# Antibody mutations at the interface with C. elegans MIF-3

The starting design was an antibody Fv set against a mostly helical surface of the MIF-like protein mif-3 from Caenorhabditis elegans.

Target: MPVIKVQTNVKKVSDGFEVRLAIHMAKVMKRPESQIFVSLDMNSRMTRGQLTDPLAVLDVTSSTVLTPILTEEYTVALCEFFSQELALDSDAVLINYRSLSPELIGFNGHILTENRPFISTDRARFIIGVLGIAFLAFLLQFLKYI

Starting design: VH: QVQLQESGPGLVKPSETLSLTCTVSGFSLSIYSVHWVRQAPGKGLEWLGVIYGSGIKRYNTPFTSRLTISVDTSKNQFSLKLSSVTAADTAVYYCARLDLGYFDHWGQGTLVTVSS VL: EIVLTQSPDFQSVTPKEKVTITCRASQSVYNFLHWYQQKPDQSPKLLIKHATELVSGIPSRFSGSGSGTDFTLTINSLEAEDAATYYCQQSYDYPITFGQGTKLEIK

The predicted pose of the binder on its target:
């Protein structure tokens, strides 16, 4: 269950930024879109040293082991997205990665388990895609039946 | 269909620059990366480096002074230049797509011979 | 740099017998280790990803095991077409490195 928390002092962010970020990173991480949680915190007072220019700080948490090669791939993809969406150069984007064991993540009233499969059927994918902007609590009720 | 194809001259003189092109199709350069790997005759595989569609690069340490990798995203083409070549640079050169750490698709490879 | 050491370098094997190839990493790579088969004049072909995951379309006689530093590729009933050179590759850290290879020949 990747979680991407975005904090930025960029003043204007287009509607749907969070959903577009989730879709982009779902392709990069090879995860269903419904497993990508995104939050955006705008209007933050932020600096990089003495500079107050536009910037973003991201916290990316994953339930899998993260490696230097994986995090390089994710960093490139995230920096490309923020350049396109927020006009931020790569030196204005800071990303903190952390890995959590599945038993440290609660979801759908339970902790995650290593061997719990994500069921991928055309029907499940269609429902997840239609509800991609909705909170996942409702979507998880559907996943229980597979 | 994912495709990668290397092209370039098969013979290069010592001290000159080896120059290769990899043309790719069937996948997004914002999702996958393309790497260069070589194999000297009768020897193992050696990773050379990567360039992302963004222009960010990583080179294997022994090659940092001689290797240039570039990308033209409008043409889906990756270029490799290796300067000051010697007979030790004789190898089959591959481009390959990395997915979650493994190379799932490889070009057919192109042999470059360094000889007087 | 993470060094991968394969054993043996060469093996001549009777058809239908079990073959075991090992790969040892100089530090833990967790499960970020992959196996390739390469036949003469061909590109490498991915067999096993993430130590144990058989790639779709690869015969079930191939299997992978191990984690951390010690990894094994197993061919449970060798076929004539399995004569090739086999490589392990780690993707934990840069530079990406390969084992030196194990060549299998048919007796």
């Amino acid at each position: 269950m990747p979680v991407i928390k975005v904090q930025t002092n960029v003043k204007k962010v287009s509607d749907g930024f969070e959903v577009r970020l989730a879709i982009h990173m779902a392709k990069v991480m090879k995860r269903p879109e419904s497993q990508i949680f995104v939050s955006l915190d705008m209007n933050s007072r932020m600096t990089r040293g003495q500079l107050t220019d536009p910037l973003a700080v991201l916290d990316v948490t994953s339930s899998t082991v993260l490696t230097p090669i994986l995090t390089e791939e994710y960093t490139v993809a995230l920096c490309e997205f923020f350049s396109q969406e927020l006009a931020l150069d790569s030196d204005a984007v800071l990303i903190n990665y952390r890995s959590l064991s599945p038993e440290l993540i609660g979801f759908n009233g339970h902790i995650l388990t290593e061997n719990r499969p994500f069921i991928s059927t055309d029907r499940a994918r269609f429902i997840i895609g239609v509800l991609g902007i909705a909170f996942l609590a409702f979507l998880l009720q559907f996943l229980k039946y597979i | 269909q994912v495709q990668l194809q290397e092209s370039g001259p098969g013979l290069v003189k010592p001290s000159e620059t080896l120059s290769l092109t990899c043309t790719v199709s069937g996948f997004s350069l914002s999702i996958y990366s393309v790497h260069w790997v070589r194999q000297a005759p009768g020897k193992g595989l050696e990773w050379l480096g990567v360039i992302y569609g963004s222009g960010i690069k990583r080179y294997n340490t022994p090659f940092t002074s001689r290797l240039t990798i570039s990308v033209d995203t409008s043409k889906n083409q990756f270029s490799l230049k290796l300067s000051s070549v010697t007979a030790a640079d004789t190898a089959v050169y591959y481009c390959a797509r990395l997915d979650l750490g493994y190379f799932d698709h490889w070009g057919q490879g192109t042999l470059v011979t360094v000889s007087s | 740099e993470i060094v991968l050491t394969q054993s043996p370098d060469f093996q001549s094997v009777t058809p239908k017998e079990k073959v075991t190839i090992t790969c040892r990493a100089s530090q833990s790579v967790y499960n970020f280790l992959h196996w390739y088969q390469q036949k003469p004049d061909q590109s490498p072909k991915l067999l096993i990803k993430h130590a144990t995951e058989l790639v779709s379309g690869i015969p079930s006689r191939f299997s992978g095991s191990g984690s951390g530093t010690d990894f094994t590729l197993t061919i449970n009933s060798l076929e004539a077409e399995d004569a090739a050179t086999y490589y392990c590759q780690q993707s934990y850290d840069y530079p990406i490195t390969f084992g030196q290879g194990t060549k299998l020949e048919i007796k």

Numbering runs sequentially along each chain, without an antibody numbering scheme. All structures and changes in binding were computed, not measured.

Heavy-chain CDR-H1 and CDR-H3 met target K27, V28 and K30, while CDR-H2 covered the helix bearing target E72, E73 and V76. The light-chain loops, largely through aromatic side chains, lay over an uncharged stretch formed by target V65, T67, P68, I69 and L70. Each trial was made on, and compared with, the best design so far, called the template.

## Trial 1: heavy-chain Y52→F and R58→Y

Heavy-chain Y52→F and R58→Y left predicted binding about the same. F52 still lay against target E72, E73 and V76, but lacked the hydroxyl that had hydrogen-bonded to E73. Y58 replaced a salt bridge to target E72 with a hydrogen bond and packing. Added contacts with target K30 and L70 may have offset any loss.

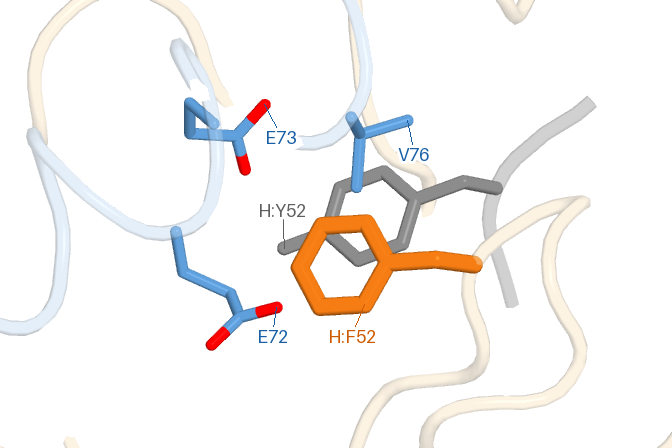
Heavy-chain Y52→F beside target E72, E73 and V76, with the old side chain gray, the new one orange and target residues blue. Throughout, dashed lines are the polar contacts of just the one model drawn; a bond that most other predictions lack is treated as absent in the text.

## Trial 2: heavy-chain R58→Y, light-chain Y30→N

Heavy-chain R58→Y with light-chain Y30→N was predicted to strengthen binding, and this became the template. Y58 again traded the salt bridge for packing and a hydrogen bond with target E72. The smaller N30 still reached target V65, and the backbone of light-chain Y92 gained a hydrogen bond to target T67. Neither mutation was tested alone, so the credit belonged to the pair.

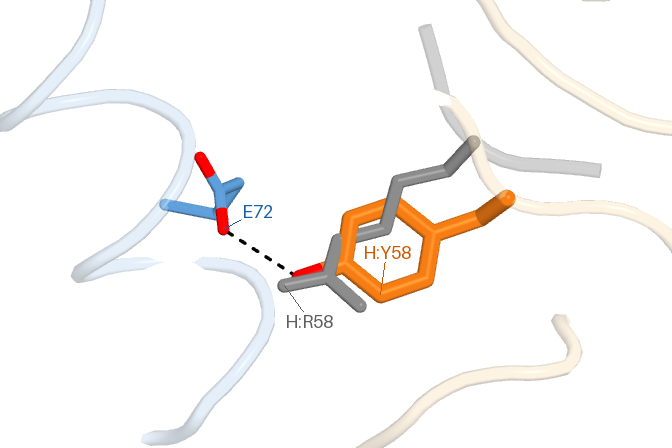
Heavy-chain R58→Y beside target E72.

## Trial 3: heavy-chain Y52→F, light-chain F32→Y

Predicted binding was weaker with heavy-chain Y52→F and light-chain F32→Y. One ring lost its hydroxyl and its hydrogen bond to target E73; the other gained a hydroxyl and bonded to the backbone of target V65. Both kept their packing, which suggested that the new bond was a poor substitute for the old.

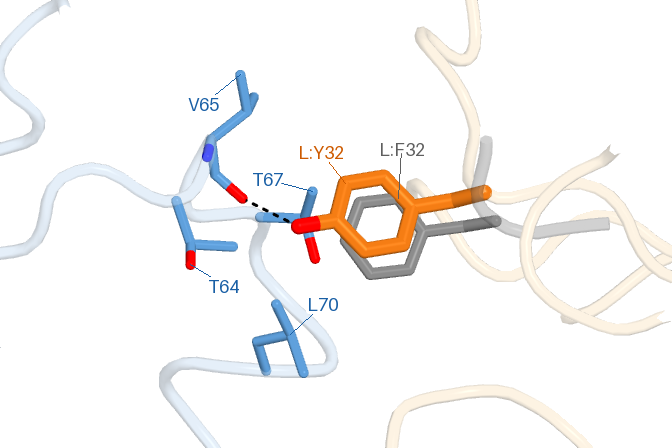
Light-chain F32→Y among target T64, V65, T67 and L70.

## Trial 4: heavy-chain Y52→W and S54→N, light-chain Y92→F

Heavy-chain Y52→W and S54→N with light-chain Y92→F were inferior by the score. N54 gained a hydrogen bond to target E72, but F92 lacked the backbone bond to target T67. Target E73 lost its hydrogen bonds from heavy-chain positions 33 and 52 and sat near the likewise negative heavy-chain D99. Taking donors away from a carboxylate while placing another acid nearby was a plausible cost.

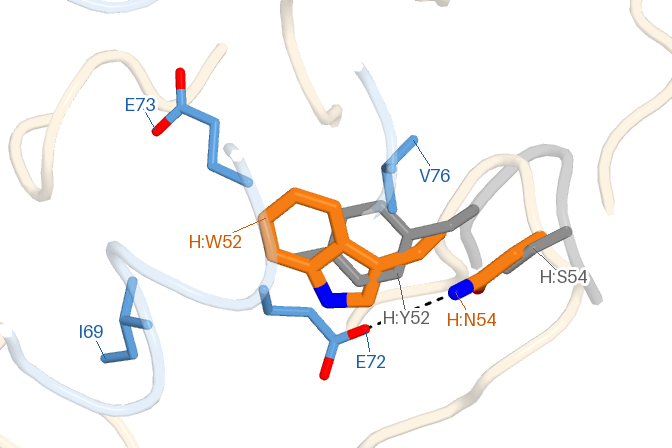
Heavy-chain Y52→W and S54→N with target I69, E72, E73 and V76.

## Trial 5: light-chain S91→I and D93→V

Light-chain S91→I and D93→V were expected to hurt binding greatly. S91 had only grazed target T67 and I69, while D93 had rested against target P68. The mutant could not be placed reliably, so its contacts were unknown. Branched, nonpolar side chains may have crowded or reshaped CDR-L3.

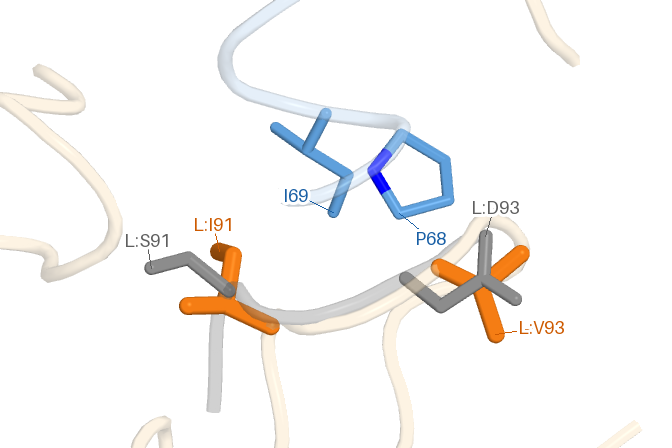
Light-chain S91→I and D93→V with target P68 and I69.

## Trial 6: heavy-chain Y52→F and S54→N, light-chain Y92→L

Heavy-chain Y52→F and S54→N with light-chain Y92→L were level with the template by the score. F52 gave up the hydrogen bond to target E73, and L92 retained little contact with target T67. In possible compensation, N54 settled against target V76, heavy-chain L100 reached target L70, and light-chain E53 formed a salt bridge with target K144.

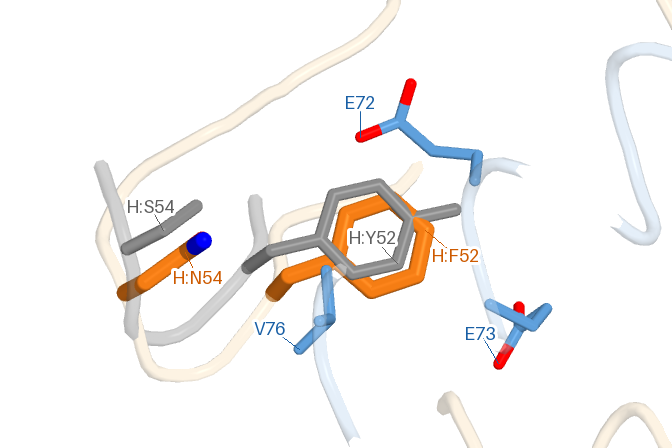
Heavy-chain Y52→F and S54→N near target E72, E73 and V76.

## Trial 7: heavy-chain Y52→W, light-chain Y92→G

Heavy-chain Y52→W and light-chain Y92→G were predicted to diminish binding. W52 preserved the tyrosine's packing and its hydrogen bond to target E73. Glycine left target T67 without a ring against it, although light-chain S91 took over the backbone bond. The missing ring seemed the likelier cause, but it was not isolated.

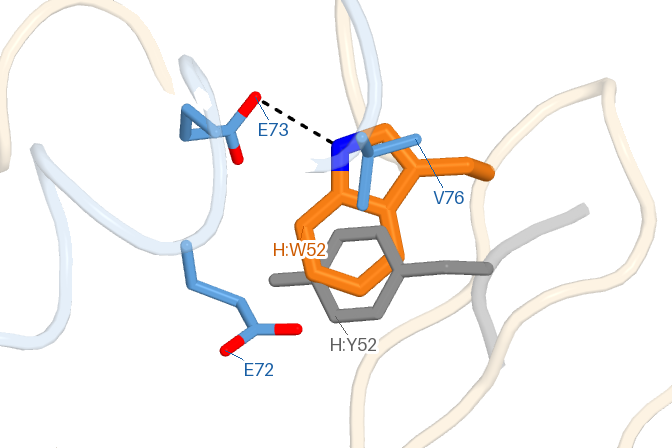
Heavy-chain Y52→W beside target E72, E73 and V76.

## Trial 8: light-chain F32→L and S91→V

With light-chain F32→L and S91→V, predicted binding was far weaker. The F32 ring had spanned target V65, T67 and L70, and S91 had sat at the edge of target T67 and I69. No dependable model of the new complex emerged. Loss of the broad ring, crowding at position 91, or both could have been responsible.

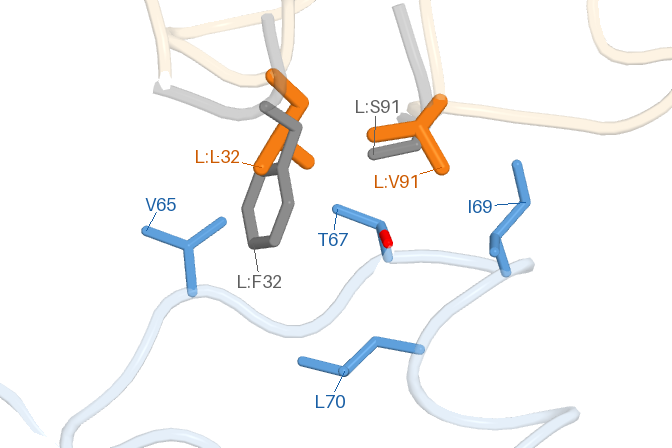
Light-chain F32→L and S91→V with target V65, T67, I69 and L70.

## Trial 9: heavy-chain Y58→R and L100→Q

Heavy-chain Y58→R and L100→Q made little difference to predicted binding. R58 restored the salt bridge to target E72. Q100 stayed against target K30 and hydrogen-bonded to the backbone of target M29, a residue the leucine had simply leaned on. The light-chain backbone bond to target T67 disappeared, and the exchanges apparently cancelled out.

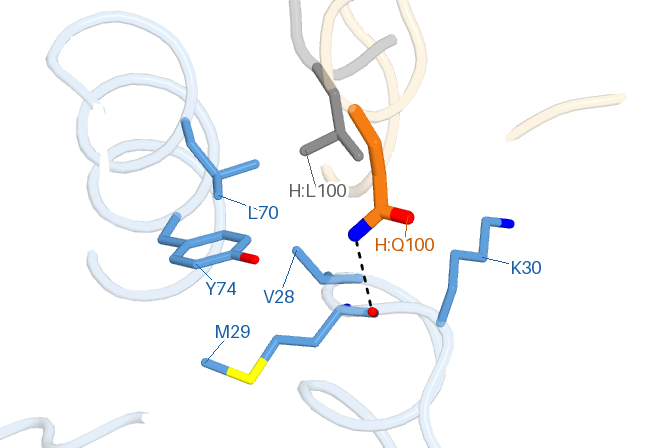
Heavy-chain L100→Q among target V28, M29, K30, L70 and Y74.

## Trial 10: heavy-chain L100→R, light-chain N30→F

Heavy-chain L100→R with light-chain N30→F was slightly inferior by the score. R100 bonded to the backbone of target M29 and lay along target K30 and L70, while F30 touched target V65 just as asparagine had. The small cost may have come from a positive charge beside target K30, or from losing the light-chain backbone bond to target T67.

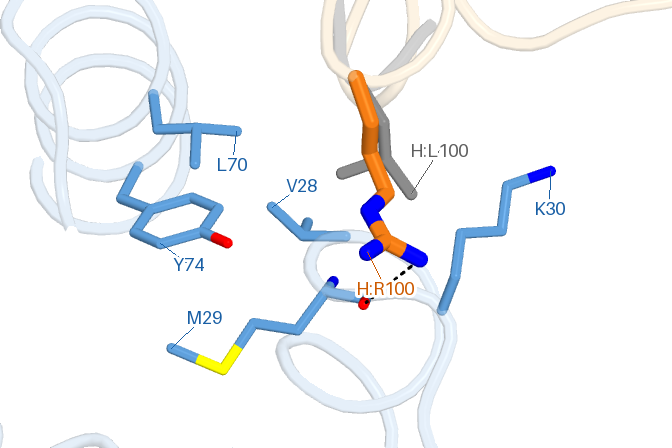
Heavy-chain L100→R among target V28, M29, K30, L70 and Y74.

## Trial 11: heavy-chain I31→M, light-chain Y94→K

Heavy-chain I31→M and light-chain Y94→K were predicted to weaken binding sharply. I31 had contacted target K27 and V28, and Y94 had covered target I69 and E72. The mutant's position was too uncertain to assign contacts. A flexible, charged lysine may have covered the nonpolar I69 poorly, though the methionine could also have contributed.

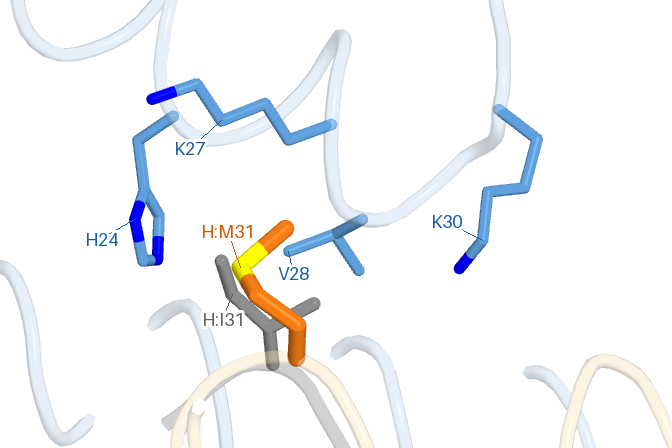
Heavy-chain I31→M with target H24, K27, V28 and K30.

## Trial 12: heavy-chain S30→V and L100→S

Heavy-chain S30→V and L100→S were expected neither to help nor to hurt. V30 turned a glancing approach into packing with target A77 and E80, whereas the short S100 gave up the leucine's packing with target M29 and K30. Contact gained in one loop may have balanced contact lost in the other.

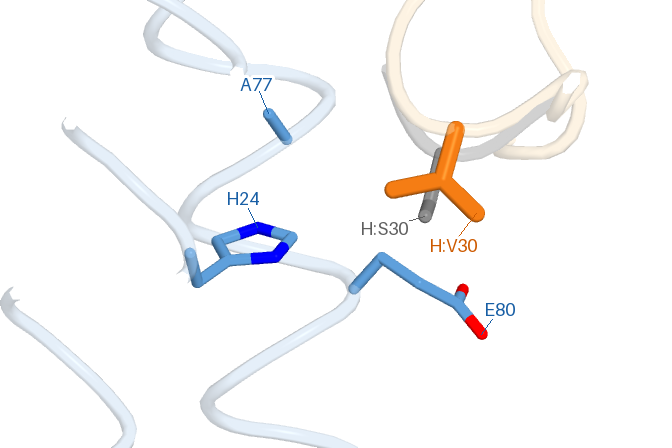
Heavy-chain S30→V near target H24, A77 and E80.

## Trial 13: heavy-chain L29→I, light-chain Y92→G

Predicted binding was weaker after heavy-chain L29→I and light-chain Y92→G. Neither L29 nor I29 made lasting contact with the target. G92 lost the packing and backbone bond at target T67, and light-chain contacts with target V65 and L70 lapsed, as did the hydrogen bond from heavy-chain Y52 to target E73. Together with trial 7, this suggested that glycine supported this part of the interface poorly.

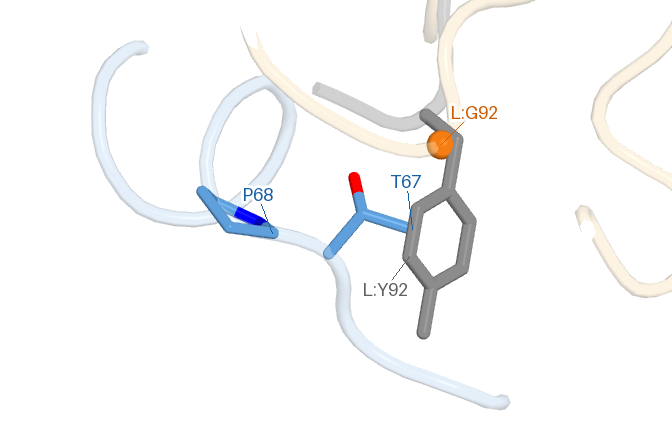
Light-chain Y92→G beside target T67 and P68.

## Trial 14: heavy-chain K57→T and D99→Q, light-chain Y92→F

Heavy-chain K57→T and D99→Q with light-chain Y92→F were predicted to boost binding slightly, and all three entered the template. D99 had formed a salt bridge with target K30. The longer, neutral Q99 lay against that lysine, hydrogen-bonded to it, and also reached the backbone of target K27 and V28, since an amide can donate as well as accept hydrogen bonds. F92 kept the packing at target T67 without the backbone bond, and position 57 stayed out of steady contact.

Target E73 exchanged its bonds to heavy-chain S33 and Y52 for one to the backbone of heavy-chain L100, and heavy-chain Y102 bonded to target K30. The glutamine offered a plausible, though not isolated, explanation.

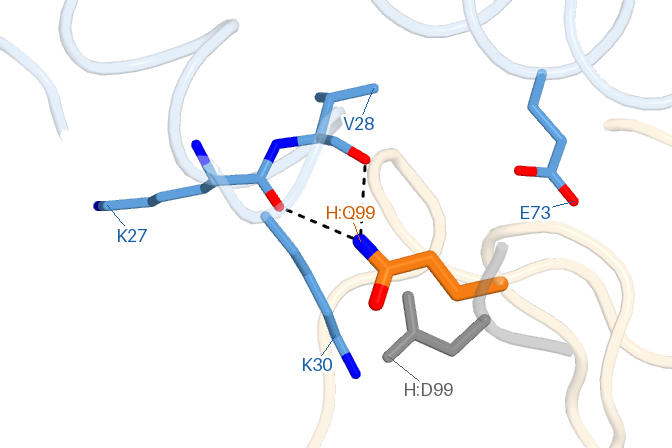
Heavy-chain D99→Q with target K27, V28, K30 and E73.

## Trial 15: light-chain D93→S and Y94→V

Light-chain D93→S and Y94→V were far inferior by the score. In the template, D93 only skimmed target P68 and I69, while Y94 lay against both. The mutant had no trustworthy bound arrangement. As in trial 11, losing the tyrosine was a likely cause, with a second mutation clouding the inference.

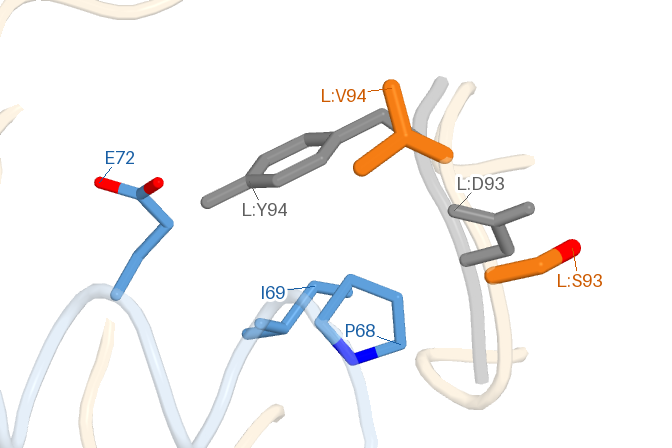
Light-chain D93→S and Y94→V with target P68, I69 and E72.

## Trial 16: heavy-chain Y52→W and S54→N

Predicted binding was stronger with heavy-chain Y52→W and S54→N, and both were carried forward. The larger W52 ring kept target E72 and V76 and added contact with E73. Where serine had hardly reached target V76, N54 rested against it and hydrogen-bonded to target E72.

The same pair had been part of an inferior design in trial 4, which differed from this one only in having heavy-chain K57 and D99. Here Y52 had no hydrogen bond left to lose, and Q99 brought no negative charge near target E73, which may explain the reversal.

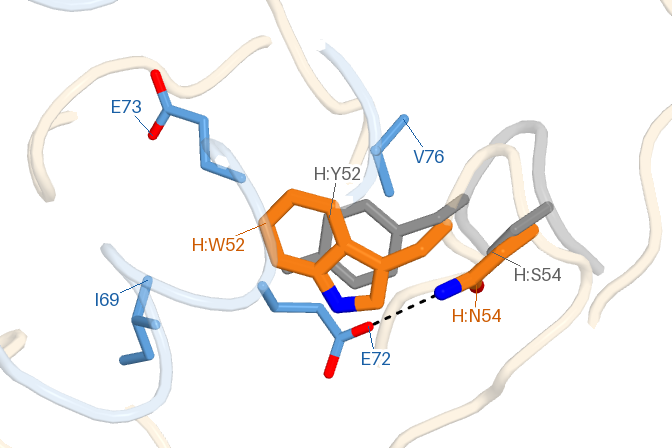
Heavy-chain Y52→W and S54→N beside target I69, E72, E73 and V76.

## Trial 17: heavy-chain I56→T and L98→G

Heavy-chain I56→T and L98→G left predicted binding essentially unchanged. T56 met target V76, which I56 had not steadily touched in this template, and G98 shed only marginal contacts. Heavy-chain N54 gained a hydrogen bond to target E80 while heavy-chain Y58 let go of target E72, so the interface seemed to rearrange without net benefit.

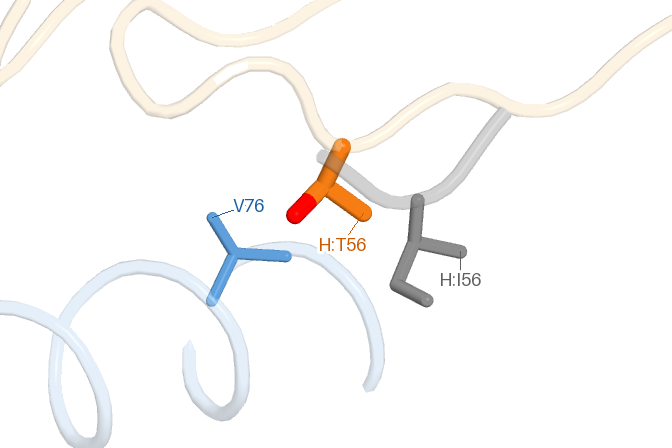
Heavy-chain I56→T near target V76, with the old binder overlaid on the new pose.

## Trial 18: heavy-chain L29→I and Y32→N

By the score, heavy-chain L29→I and Y32→N matched the template. Y32 had only brushed target K30, and neither new residue engaged the target steadily. Heavy-chain I31 traded target K27 for A77 and E80, perhaps making up for the loss of the bonds from heavy-chain Q99 to the backbone of target K27 and V28.

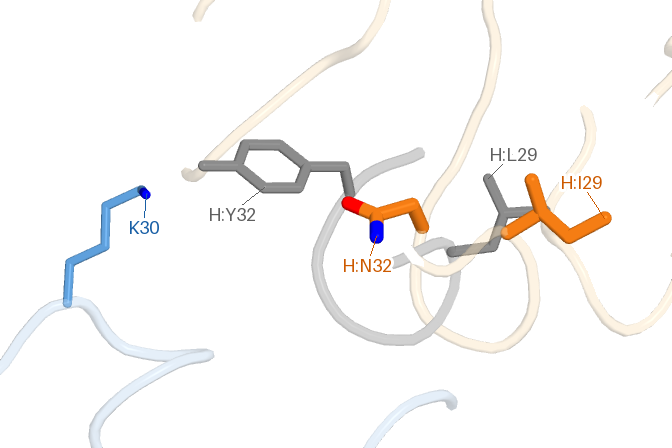
Heavy-chain L29→I and Y32→N with target K30.

## Trial 19: heavy-chain Y32→Q and L98→H

Heavy-chain Y32→Q and L98→H had no clear effect on predicted binding. Q32 lost the faint contact with target K30, while H98 sat more closely against target I69 than leucine had. Heavy-chain I31 shifted as in trial 18, and heavy-chain Q99 again lost its bonds to the target backbone, suggesting that those bonds were replaceable.

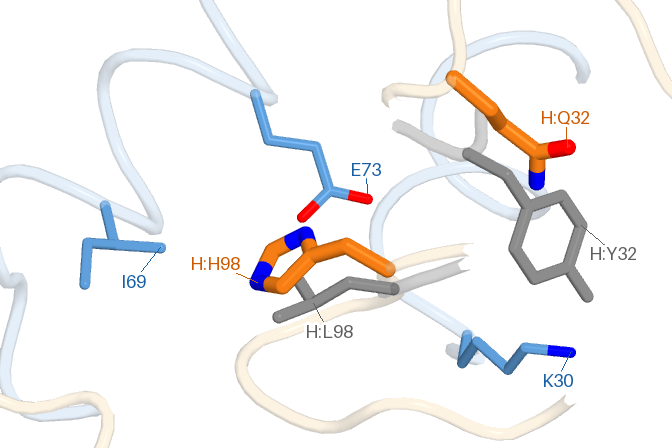
Heavy-chain Y32→Q and L98→H with target K30, I69 and E73.

## The final design

The best design came from trial 16. It carried heavy-chain Y52→W, S54→N, K57→T, R58→Y and D99→Q, with light-chain Y30→N and Y92→F. Its predicted binding was far stronger than that of the starting design, and its interface was modelled with moderate confidence.

Final design: VH: QVQLQESGPGLVKPSETLSLTCTVSGFSLSIYSVHWVRQAPGKGLEWLGVIWGNGITYYNTPFTSRLTISVDTSKNQFSLKLSSVTAADTAVYYCARLQLGYFDHWGQGTLVTVSS VL: EIVLTQSPDFQSVTPKEKVTITCRASQSVNNFLHWYQQKPDQSPKLLIKHATELVSGIPSRFSGSGSGTDFTLTINSLEAEDAATYYCQQSFDYPITFGQGTKLEIK

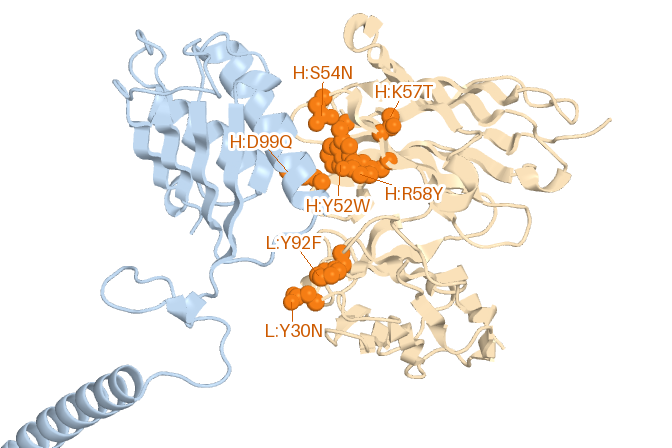
The whole final complex, with the target pale blue, the binder pale orange and side chains that differ from the start as orange spheres.

## What this target wants from a binder

The predictions favored aromatic and nonpolar cover for the target's uncharged stretch: light-chain F32 over V65, T67 and L70, a ring at light-chain 92 over T67, light-chain Y94 over P68 and I69, and light-chain I96 beside I69. Asparagine was enough at light-chain 30.

On the target's acidic helix, they favored broad rings and neutral hydrogen-bond donors, with heavy-chain W52 across E72, E73 and V76, and heavy-chain N54 and Y58 bonding to E72. Around target K30, they favored the amide of heavy-chain Q99, supported by heavy-chain L100 and Y102, with heavy-chain I31 against target K27. The W52 and N54 pair was expected to help only in the template that already held heavy-chain T57 and Q99. Heavy-chain positions 32, 56 and 98 appeared tolerant of change.

The predictions argued against an acid close to target E73 and against glycine at light-chain 92. The largest predicted losses came with a branched residue at light-chain 91, alongside a change to light-chain F32 or D93, or with replacement of light-chain Y94. Because those mutations never came alone, the supported choice was to keep that light-chain cluster intact, with a small residue at 91 and rings at 32 and 94.